Client: The target is a bacterial DUF4258 domain-containing protein: MTVKVHPHARERMRERGASENQVMKTVETGERFPAKFGRSGFRRNFVFDGVWRGKEYKTKQIEVYGVEEAANFIVISVVVKYF

The starting antibody Fv is: VH: EVQLVESGGGLVQPGGSLRLSCAASGFTFNEGLTNWVRQAPGKGLEWVGDIDIDAEGSTTHYAESVKGRFTISRDDSKNSLYLQMNSLKTEDTAVYYCARNDQDPETGYYYFHGLAPWGQGTTVTVSS VL: DIVMTQTPLSLSVTPGQPASISCKSSQSSDDSYLSLFFNWVLQKPGQSPQRLIFENSKRFSGVPDRFSGSGSGTDFTLKISRVEAEDVGVYYCMQSWEGLTFGQGTKLEIK

Structure prediction before any mutation:
């Protein structure tokens, strides 16, 4: 399955601190979870141990939402949580 | 029930400024993708820019022809979006529409579910 | 930059006859997922634009089933099986992958 990232999602990744590699790993090895309207997302935690917008956090969680089309998974939304 | 209403159009001289408003009813702008689209007299539809809003904030994008001159913003207290147009040129003369990306009922995503609603448009005339 | 090219730009049809409008995208022809971001929009005389087809082939609620969208890759078609007087207007194809890009429009008139 080939992962394609929508341009708007890629821009939001940069703003929220998600690398393309982290998004790819989240889709490939992340925990699948239920999303709105009976769809699924992928979720994975990453060691962060850093500062985000002036505050320290240990963990970065990436959630990836998308749609399957033939052999592609199209990433359309990326949410990043710090804790 | 879902509506968009544009306002603020008018006559302005080249080099002038104008602010258009897009007011929503039946939903809130706190999440979603909304576009400004214009139509010059006798011409086709042209994308101007957009604002993409979610729980973490908003991002804006602009057509090359307006980048640096136009700015899209939001005012949550009035459930409205604005198009600030500066350094206006005669080629900016058009009817300006706001149009929202509809939300996919299966996924809740709004990047590819078409544009509805569209507002009725507001006319901007840039002329000496 | 994406370019959307419509043909024909003008179409005159006898009521009850079929109509067909083609749209070609300058995006990659091998990217089948781009059909998810392909749309048809109608602007009736004196009105704001309105959505007809989204995701290449899905009709918006209230759009008659005589309208159908099809295609893949970079080549897309809107068909009207039997044109009615209310179908007059300008039809635009539109991509929504990165910003919006509209075709030039196809004006449909009744003969």
């Amino acid at each position: 399955m080939t992962v394609k990232v929508h341009p708007h999602a890629r821009e939001r990744m940069r703003e929220r601190g998600a690398s393309e590699n982290q998004v790819m790993k989240t889709v490939e090895t992340g925990e699948r979870f239920p999303a709105k309207f009976g769809r699924s997302g992928f979720r994975r935690n990453f060691v962060f141990d850093g500062v985000w917008r002036g505050k320290e956090y240990k963990t970065k969680q990436i959630e990836v939402y998308g749609v399957e089309e033939a052999a592609n998974f199209i990433v359309i939304s990326v949410v990043v949580k710090y804790f | 029930e879902v509506q968009l209403v544009e306002s603020g159009g008018g006559l302005v001289q080249p080099g002038g400024s104008l602010r258009l408003s897009c007011a929503a009813s039946g939903f809130t702008f706190n999440e979603g993708l909304t576009n400004w689209v214009r139509q010059a007299p006798g011409k086709g539809l042209e994308w101007v820019g957009d604002i993409d809003i979610d729980a973490e904030g908003s991002t804006t994008h602009y057509a090359e022809s307006v980048k640096g001159r136009f700015t899209i913003s939001r005012d949550d207290s009035k459930n409205s979006l604005y198009l600030q147009m500066n350094s206006l040129k005669t080629e900016d003369t058009a009817v300006y529409y706001c149009a929202r990306n509809d939300q996919d009922p299966e996924t809740g995503y709004y990047y590819f579910h078409g544009l509805a609603p569209w507002g009725q448009g507001t006319t901007v005339t840039v002329s000496s | 930059d994406i370019v959307m090219t419509q043909t024909p730009l003008s179409l005159s049809v006898t009521p009850g006859q079929p109509a067909s409008i083609s749209c070609k995208s300058s995006q990659s022809s091998d990217d089948s997922y781009l059909s998810l971001f392909f749309n048809w929009v109608l602007q009736k005389p004196g009105q704001s634009p309105q959505r007809l087809i989204f995701e290449n082939s899905k009709r918006f609620s209230g759009v008659p089933d005589r309208f159908s969208g099809s295609g893949s890759g970079t080549d897309f078609t809107l068909k009207i099986s039997r044109v009615e007087a209310e179908d007059v207007g300008v039809y635009y194809c539109m991509q929504s992958w990165e910003g919006l890009t509209f075709g030039q429009g196809t004006k449909l008139e009744i003969k």

What is the site like?

Consultant: Target H8, R12 and R16 lie on a helix facing heavy-chain CDR-H2. Strands bearing hydrophobic I74 and I76 meet CDR-H3 and the light-chain loops. Numbering is sequential along each chain. All structures and binding effects here are a prediction model's judgments, not measurements.

Client: What about heavy-chain Y to F at position 110 and light-chain Y to W at position 33?

Consultant: Y110 in CDR-H3 grazes target R12; Y33 in CDR-L1 rests against target K4, E69 and I74. The pair ranks better and becomes the working design. F110 has no stable contact, while W33 keeps those partners, perhaps covering them more fully. Either mutation could be responsible.

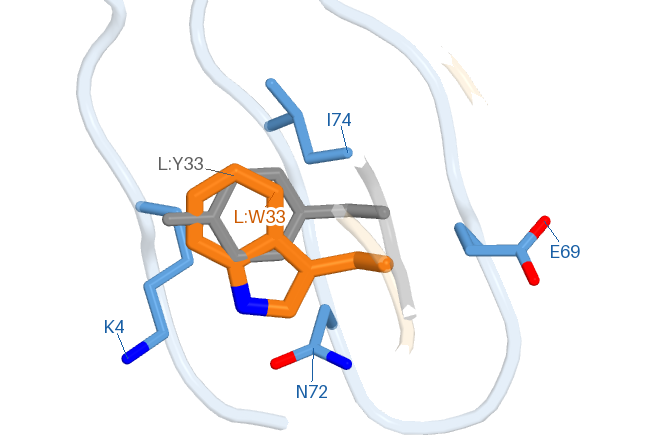
Light-chain Y to W at position 33 beside target K4, E69 and I74 (old side chain gray, new orange, target blue). In every panel, a dashed line is a polar contact in that particular model; the text counts only contacts that most of the models share.

Client: And heavy-chain D to Q at position 54 and T to D at position 59, with light-chain F to H at position 37?

Consultant: D54 forms salt bridges with target R12 and R16, T59 brushes target E11 and E15, and light-chain F37 contacts target H6 and I74. Predicted binding is weaker, with no reliable pose. Lost charge pairing, repulsion between acids or a more polar ring could each contribute.

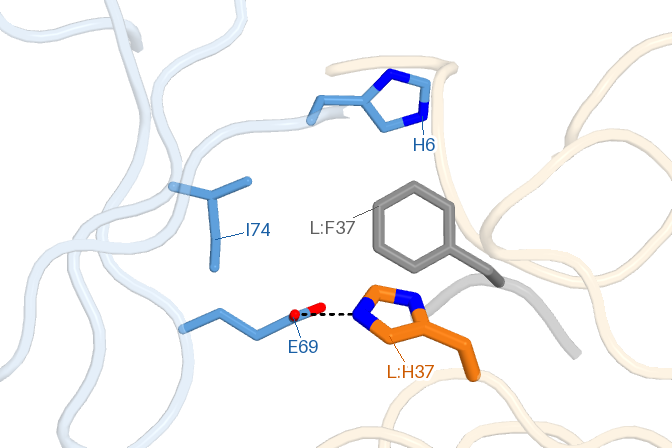
Light-chain F to H at position 37, with target H6, E69 and I74.

Client: Heavy-chain D to L at position 50, plus light-chain L to V at position 36?

Consultant: D50 skims target H8, and L36 leans on target E69. This design scores far below the working design. Its placement is uncertain, so contacts cannot explain why.

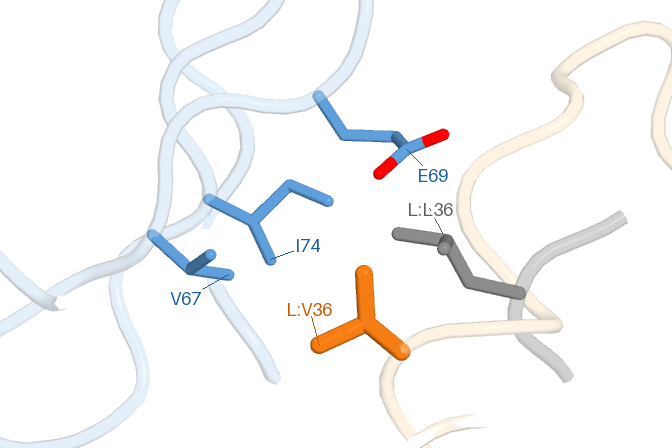
Light-chain L to V at position 36, with target V67, E69 and I74.

Client: How about heavy-chain S to G at position 58 and light-chain E to D at position 98?

Consultant: S58 has no lasting contact; E98 just reaches target P7. The mutations are predicted to impair binding. Neither new residue holds a contact, though heavy-chain T107 gains target Y65. The cause is unclear.

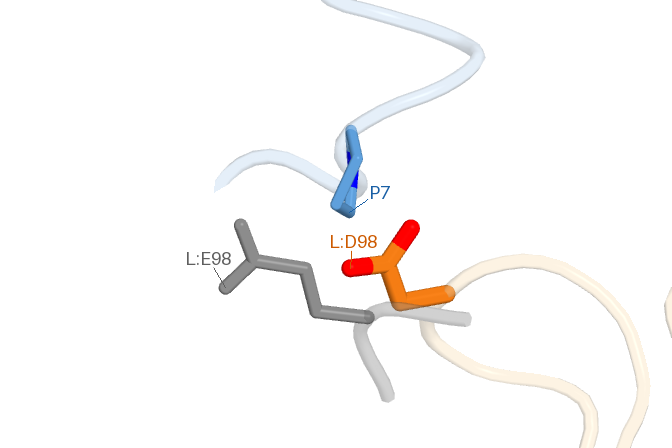
Light-chain E to D at position 98, near target P7.

Client: Heavy-chain T to E at position 107, with light-chain W to L at position 97?

Consultant: T107 lacks a steady partner, whereas W97 in CDR-L3 covers target V5, H6, P7 and I74, with a backbone hydrogen bond to H6. The design ranks worse and has no dependable pose. Leucine may be too small for that surface.

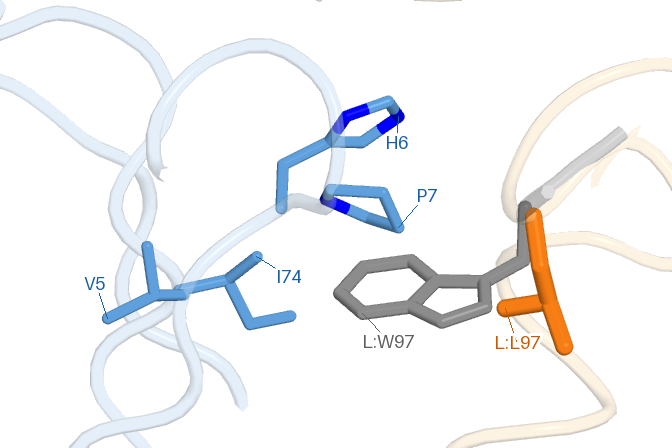
Light-chain W to L at position 97, overlaid on the earlier pose, with target V5, H6, P7 and I74.

Client: What of light-chain L to M at position 36, N to T at position 56 and W to Y at position 97?

Consultant: L36 meets target E69, N56 in CDR-L2 has no regular contact, and W97 covers the patch around target H6. Predicted binding is far weaker, the pose unresolved. Tyrosine may not replace the broader indole ring, though its effect is not isolated.

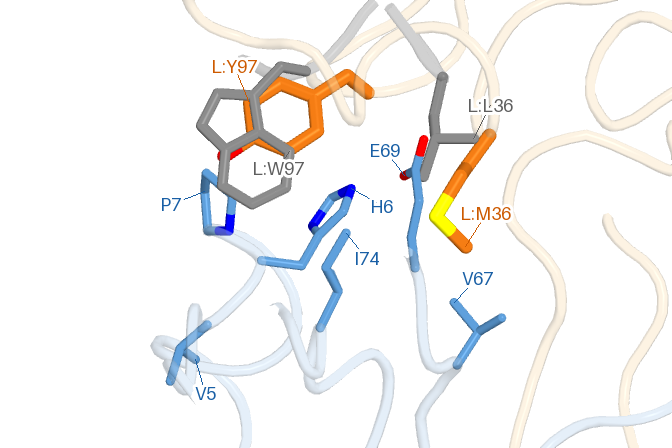
Light-chain W to Y at position 97 and L to M at position 36, with target H6, P7 and E69.

Client: Heavy-chain D to F at position 52 and Y to K at position 109, with light-chain W to F at position 97?

Consultant: D52 hydrogen-bonds to target H8, Y109 touches target I76, and W97 spans target V5 to P7. This scores below the working design, without a trustworthy pose. Losing a hydrogen bond or aromatic surface might explain it.

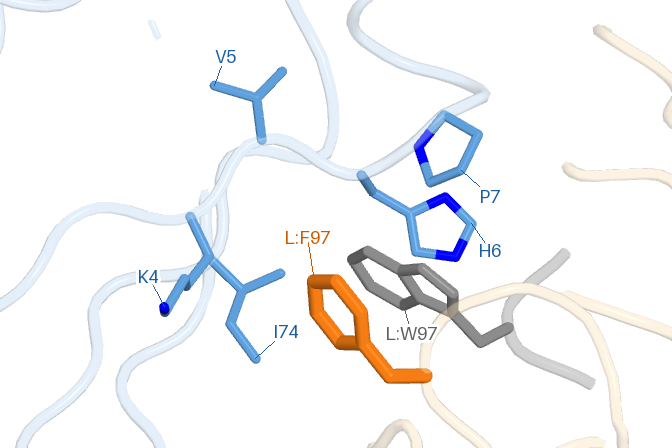
Light-chain W to F at position 97, with target V5, H6, P7 and I74.

Client: And heavy-chain Y to V at position 109 alone?

Consultant: Y109 sits against target I76. This mutation is predicted to improve binding and is carried forward. V109 contacts target Y65 and S77 instead, suggesting that a compact hydrophobic side chain fits these strands better.

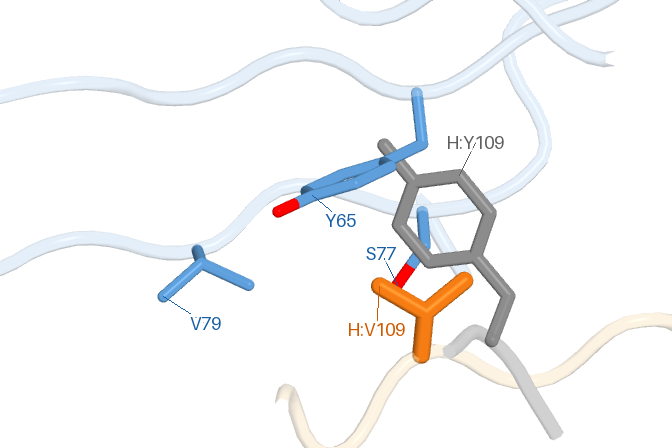
Heavy-chain Y to V at position 109, old binder overlaid on the new pose, with target Y65, S77 and V79.

Client: Heavy-chain D to E at position 52, plus light-chain N to A at position 56?

Consultant: D52 hydrogen-bonds to target H8 and pairs with R12; N56 has no steady partner. The design ranks better, so both mutations stay. E52 keeps those interactions, A56 adds none, and heavy-chain D54 loses its bridge to target R12. These contacts do not explain the gain.

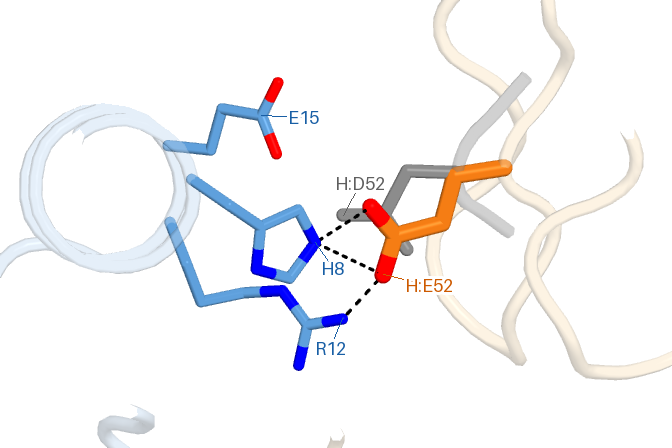
Heavy-chain D to E at position 52, with target H8, R12 and E15.

Client: What about heavy-chain E to F at position 52 and V to Y at position 109, with light-chain W to F at position 97?

Consultant: E52 engages target H8 and R12, V109 target Y65 and S77, and W97 target K4 through P7 and I74. The combination ranks far worse, with uncertain placement. It removes an acid, reverses a favorable mutation and shrinks a ring, all plausible costs.

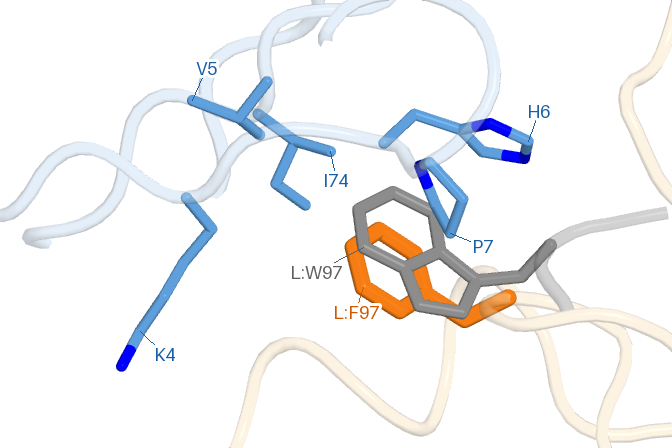
Light-chain W to F at position 97, beside target K4 through P7 and I74.

Client: Heavy-chain D to E at position 104 and H to F at position 113, with light-chain F to T at position 37?

Consultant: D104 pairs with target K36. H113 touches target F37 and hydrogen-bonds to R39. Light-chain F37 covers target H6, I74 and I76. This set is predicted to be very damaging, and no clear pose emerges. Lost hydrophobic cover or hydrogen bonding may contribute.

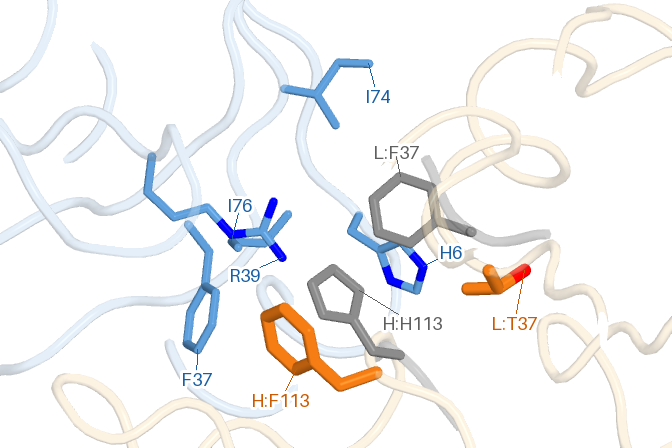
Light-chain F to T at position 37 and heavy-chain H to F at position 113, with target H6, F37, R39 and I74.

Client: Heavy-chain E to L at position 52 and H to Q at position 113?

Consultant: E52 bonds with target H8 and R12, and H113 with target R39. Predicted binding is much weaker. L52 still touches target H8 and Q113 target F37, but those polar bonds vanish, probably explaining the drop.

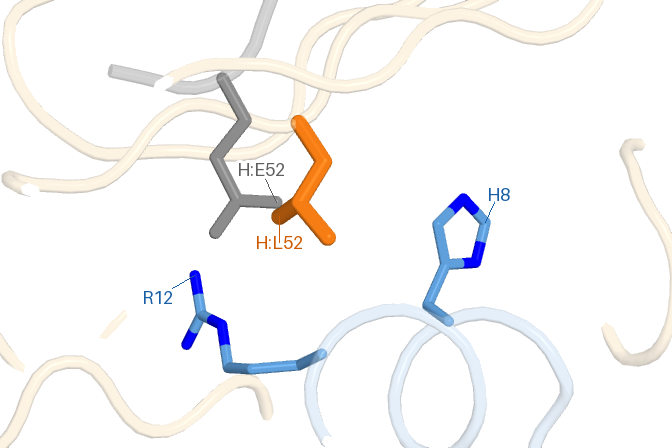
Heavy-chain E to L at position 52, with target H8 and R12.

Client: And heavy-chain E to Y at position 52, Y to N at position 111 and F to V at position 112?

Consultant: E52 holds target H8 and R12; Y111 spans target K36, F37, R39 and I76; F112 meets target H6 and H8. This scores far below the working design. The pose shifts: Y52 merely touches target H8, N111 has no stable contact, and V112 moves to target I76. Lost aromatic packing and charge pairing are likely causes.

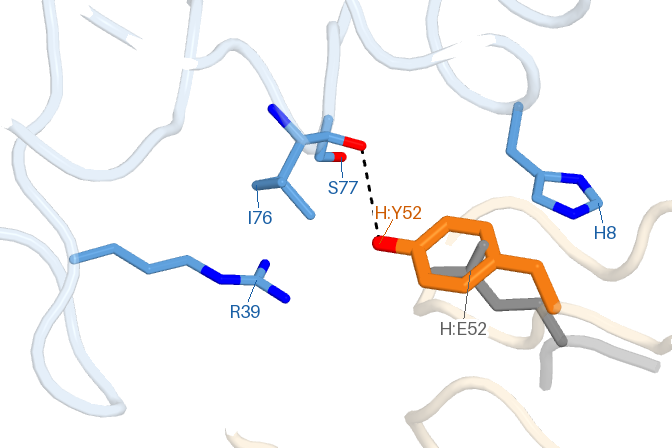
Heavy-chain E to Y at position 52, old binder overlaid on the new pose, with target H8, R39, I76 and S77.

Client: Heavy-chain L to S at position 33 and F to R at position 112?

Consultant: L33 in CDR-H1 grazes target H8, while F112 lies against target H6 and H8. The pair is predicted to impair binding greatly, leaving the pose undetermined. Burying arginine's charge there may be costly.

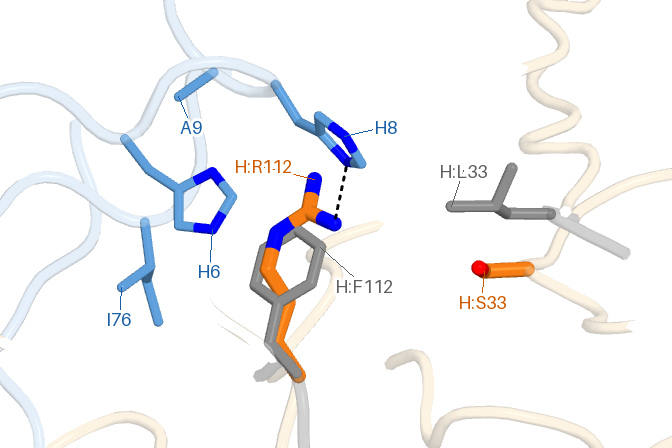
Heavy-chain F to R at position 112 and L to S at position 33, with target H6, H8 and I76.

Client: How about heavy-chain E to K at position 52 and light-chain F to L at position 54?

Consultant: E52 engages target H8 and R12; framework F54 touches target F37. The design ranks far worse. In a different pose, K52 pairs with target E69 and L54 holds no contact. Target R12 plausibly repels the lysine.

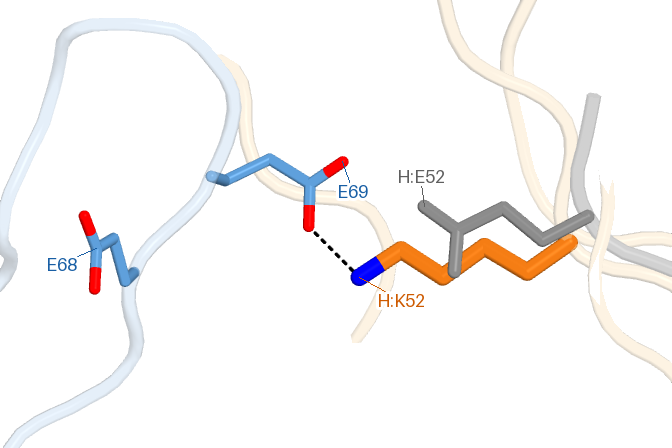
Heavy-chain E to K at position 52, old binder overlaid on the new pose, with target E68 and E69.

Client: Heavy-chain E to D at position 52, with light-chain W to Y at position 33 and S to T at position 96?

Consultant: E52 bonds with target H8 and R12, W33 covers target K4, E69, N72 and I74, and S96 makes a backbone hydrogen bond with target H6. Predicted binding is stronger, and all three are kept. D52 and T96 preserve those bonds, though D52 sits near the like charges of target E11 and E15. Y33 loses target N72 but gains a backbone hydrogen bond to E69, and heavy-chain E31 and D54 gain salt bridges to target R12. These additions may help, but no single mutation can be credited.

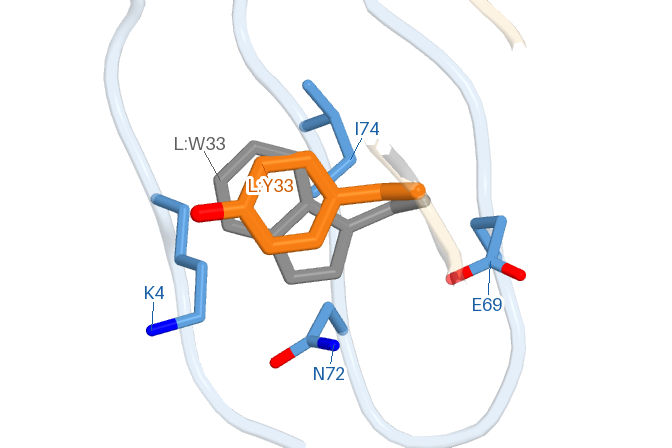
Light-chain W to Y at position 33, with target K4, E69, N72 and I74.

Client: Which design ranks best overall?

Consultant: That one, which scores far above the start: VH: EVQLVESGGGLVQPGGSLRLSCAASGFTFNEGLTNWVRQAPGKGLEWVGDIDIDAEGSTTHYAESVKGRFTISRDDSKNSLYLQMNSLKTEDTAVYYCARNDQDPETGVFYFHGLAPWGQGTTVTVSS VL: DIVMTQTPLSLSVTPGQPASISCKSSQSSDDSYLSLFFNWVLQKPGQSPQRLIFEASKRFSGVPDRFSGSGSGTDFTLKISRVEAEDVGVYYCMQTWEGLTFGQGTKLEIK

It carries heavy-chain V109 and F110 and light-chain A56 and T96, and its interface is confidently modelled.

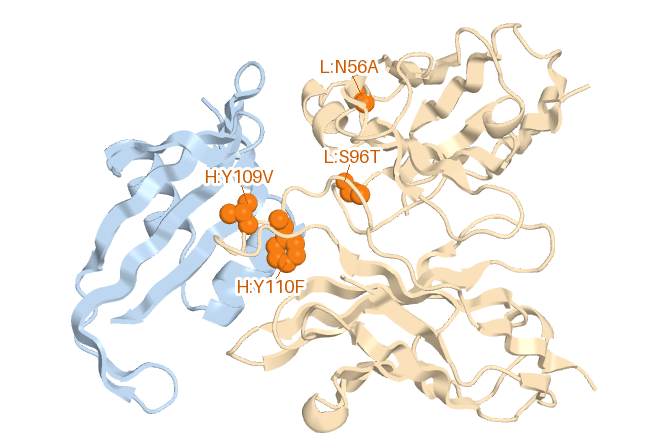
The final complex, target pale blue and binder pale orange, with side chains differing from the start as orange spheres.

Client: So what does this target want?

Consultant: The predictions favor acids facing the target's basic residues: D or E at heavy-chain 52 for H8 and R12, supported by heavy-chain D54, with D104 opposite target K36. They favor compact valine at heavy-chain 109, aromatics at 111 and 112, and histidine at 113, alongside light-chain F37 and W97 over target H6 and I74. Light-chain 33 accommodates Y or W.

They disfavor hydrophobic or positive residues at heavy-chain 52, smaller residues at light-chain 97, and replacing the central aromatics with small or charged side chains. Only the valine is assessed alone, so the other preferences are inferred from combined mutations.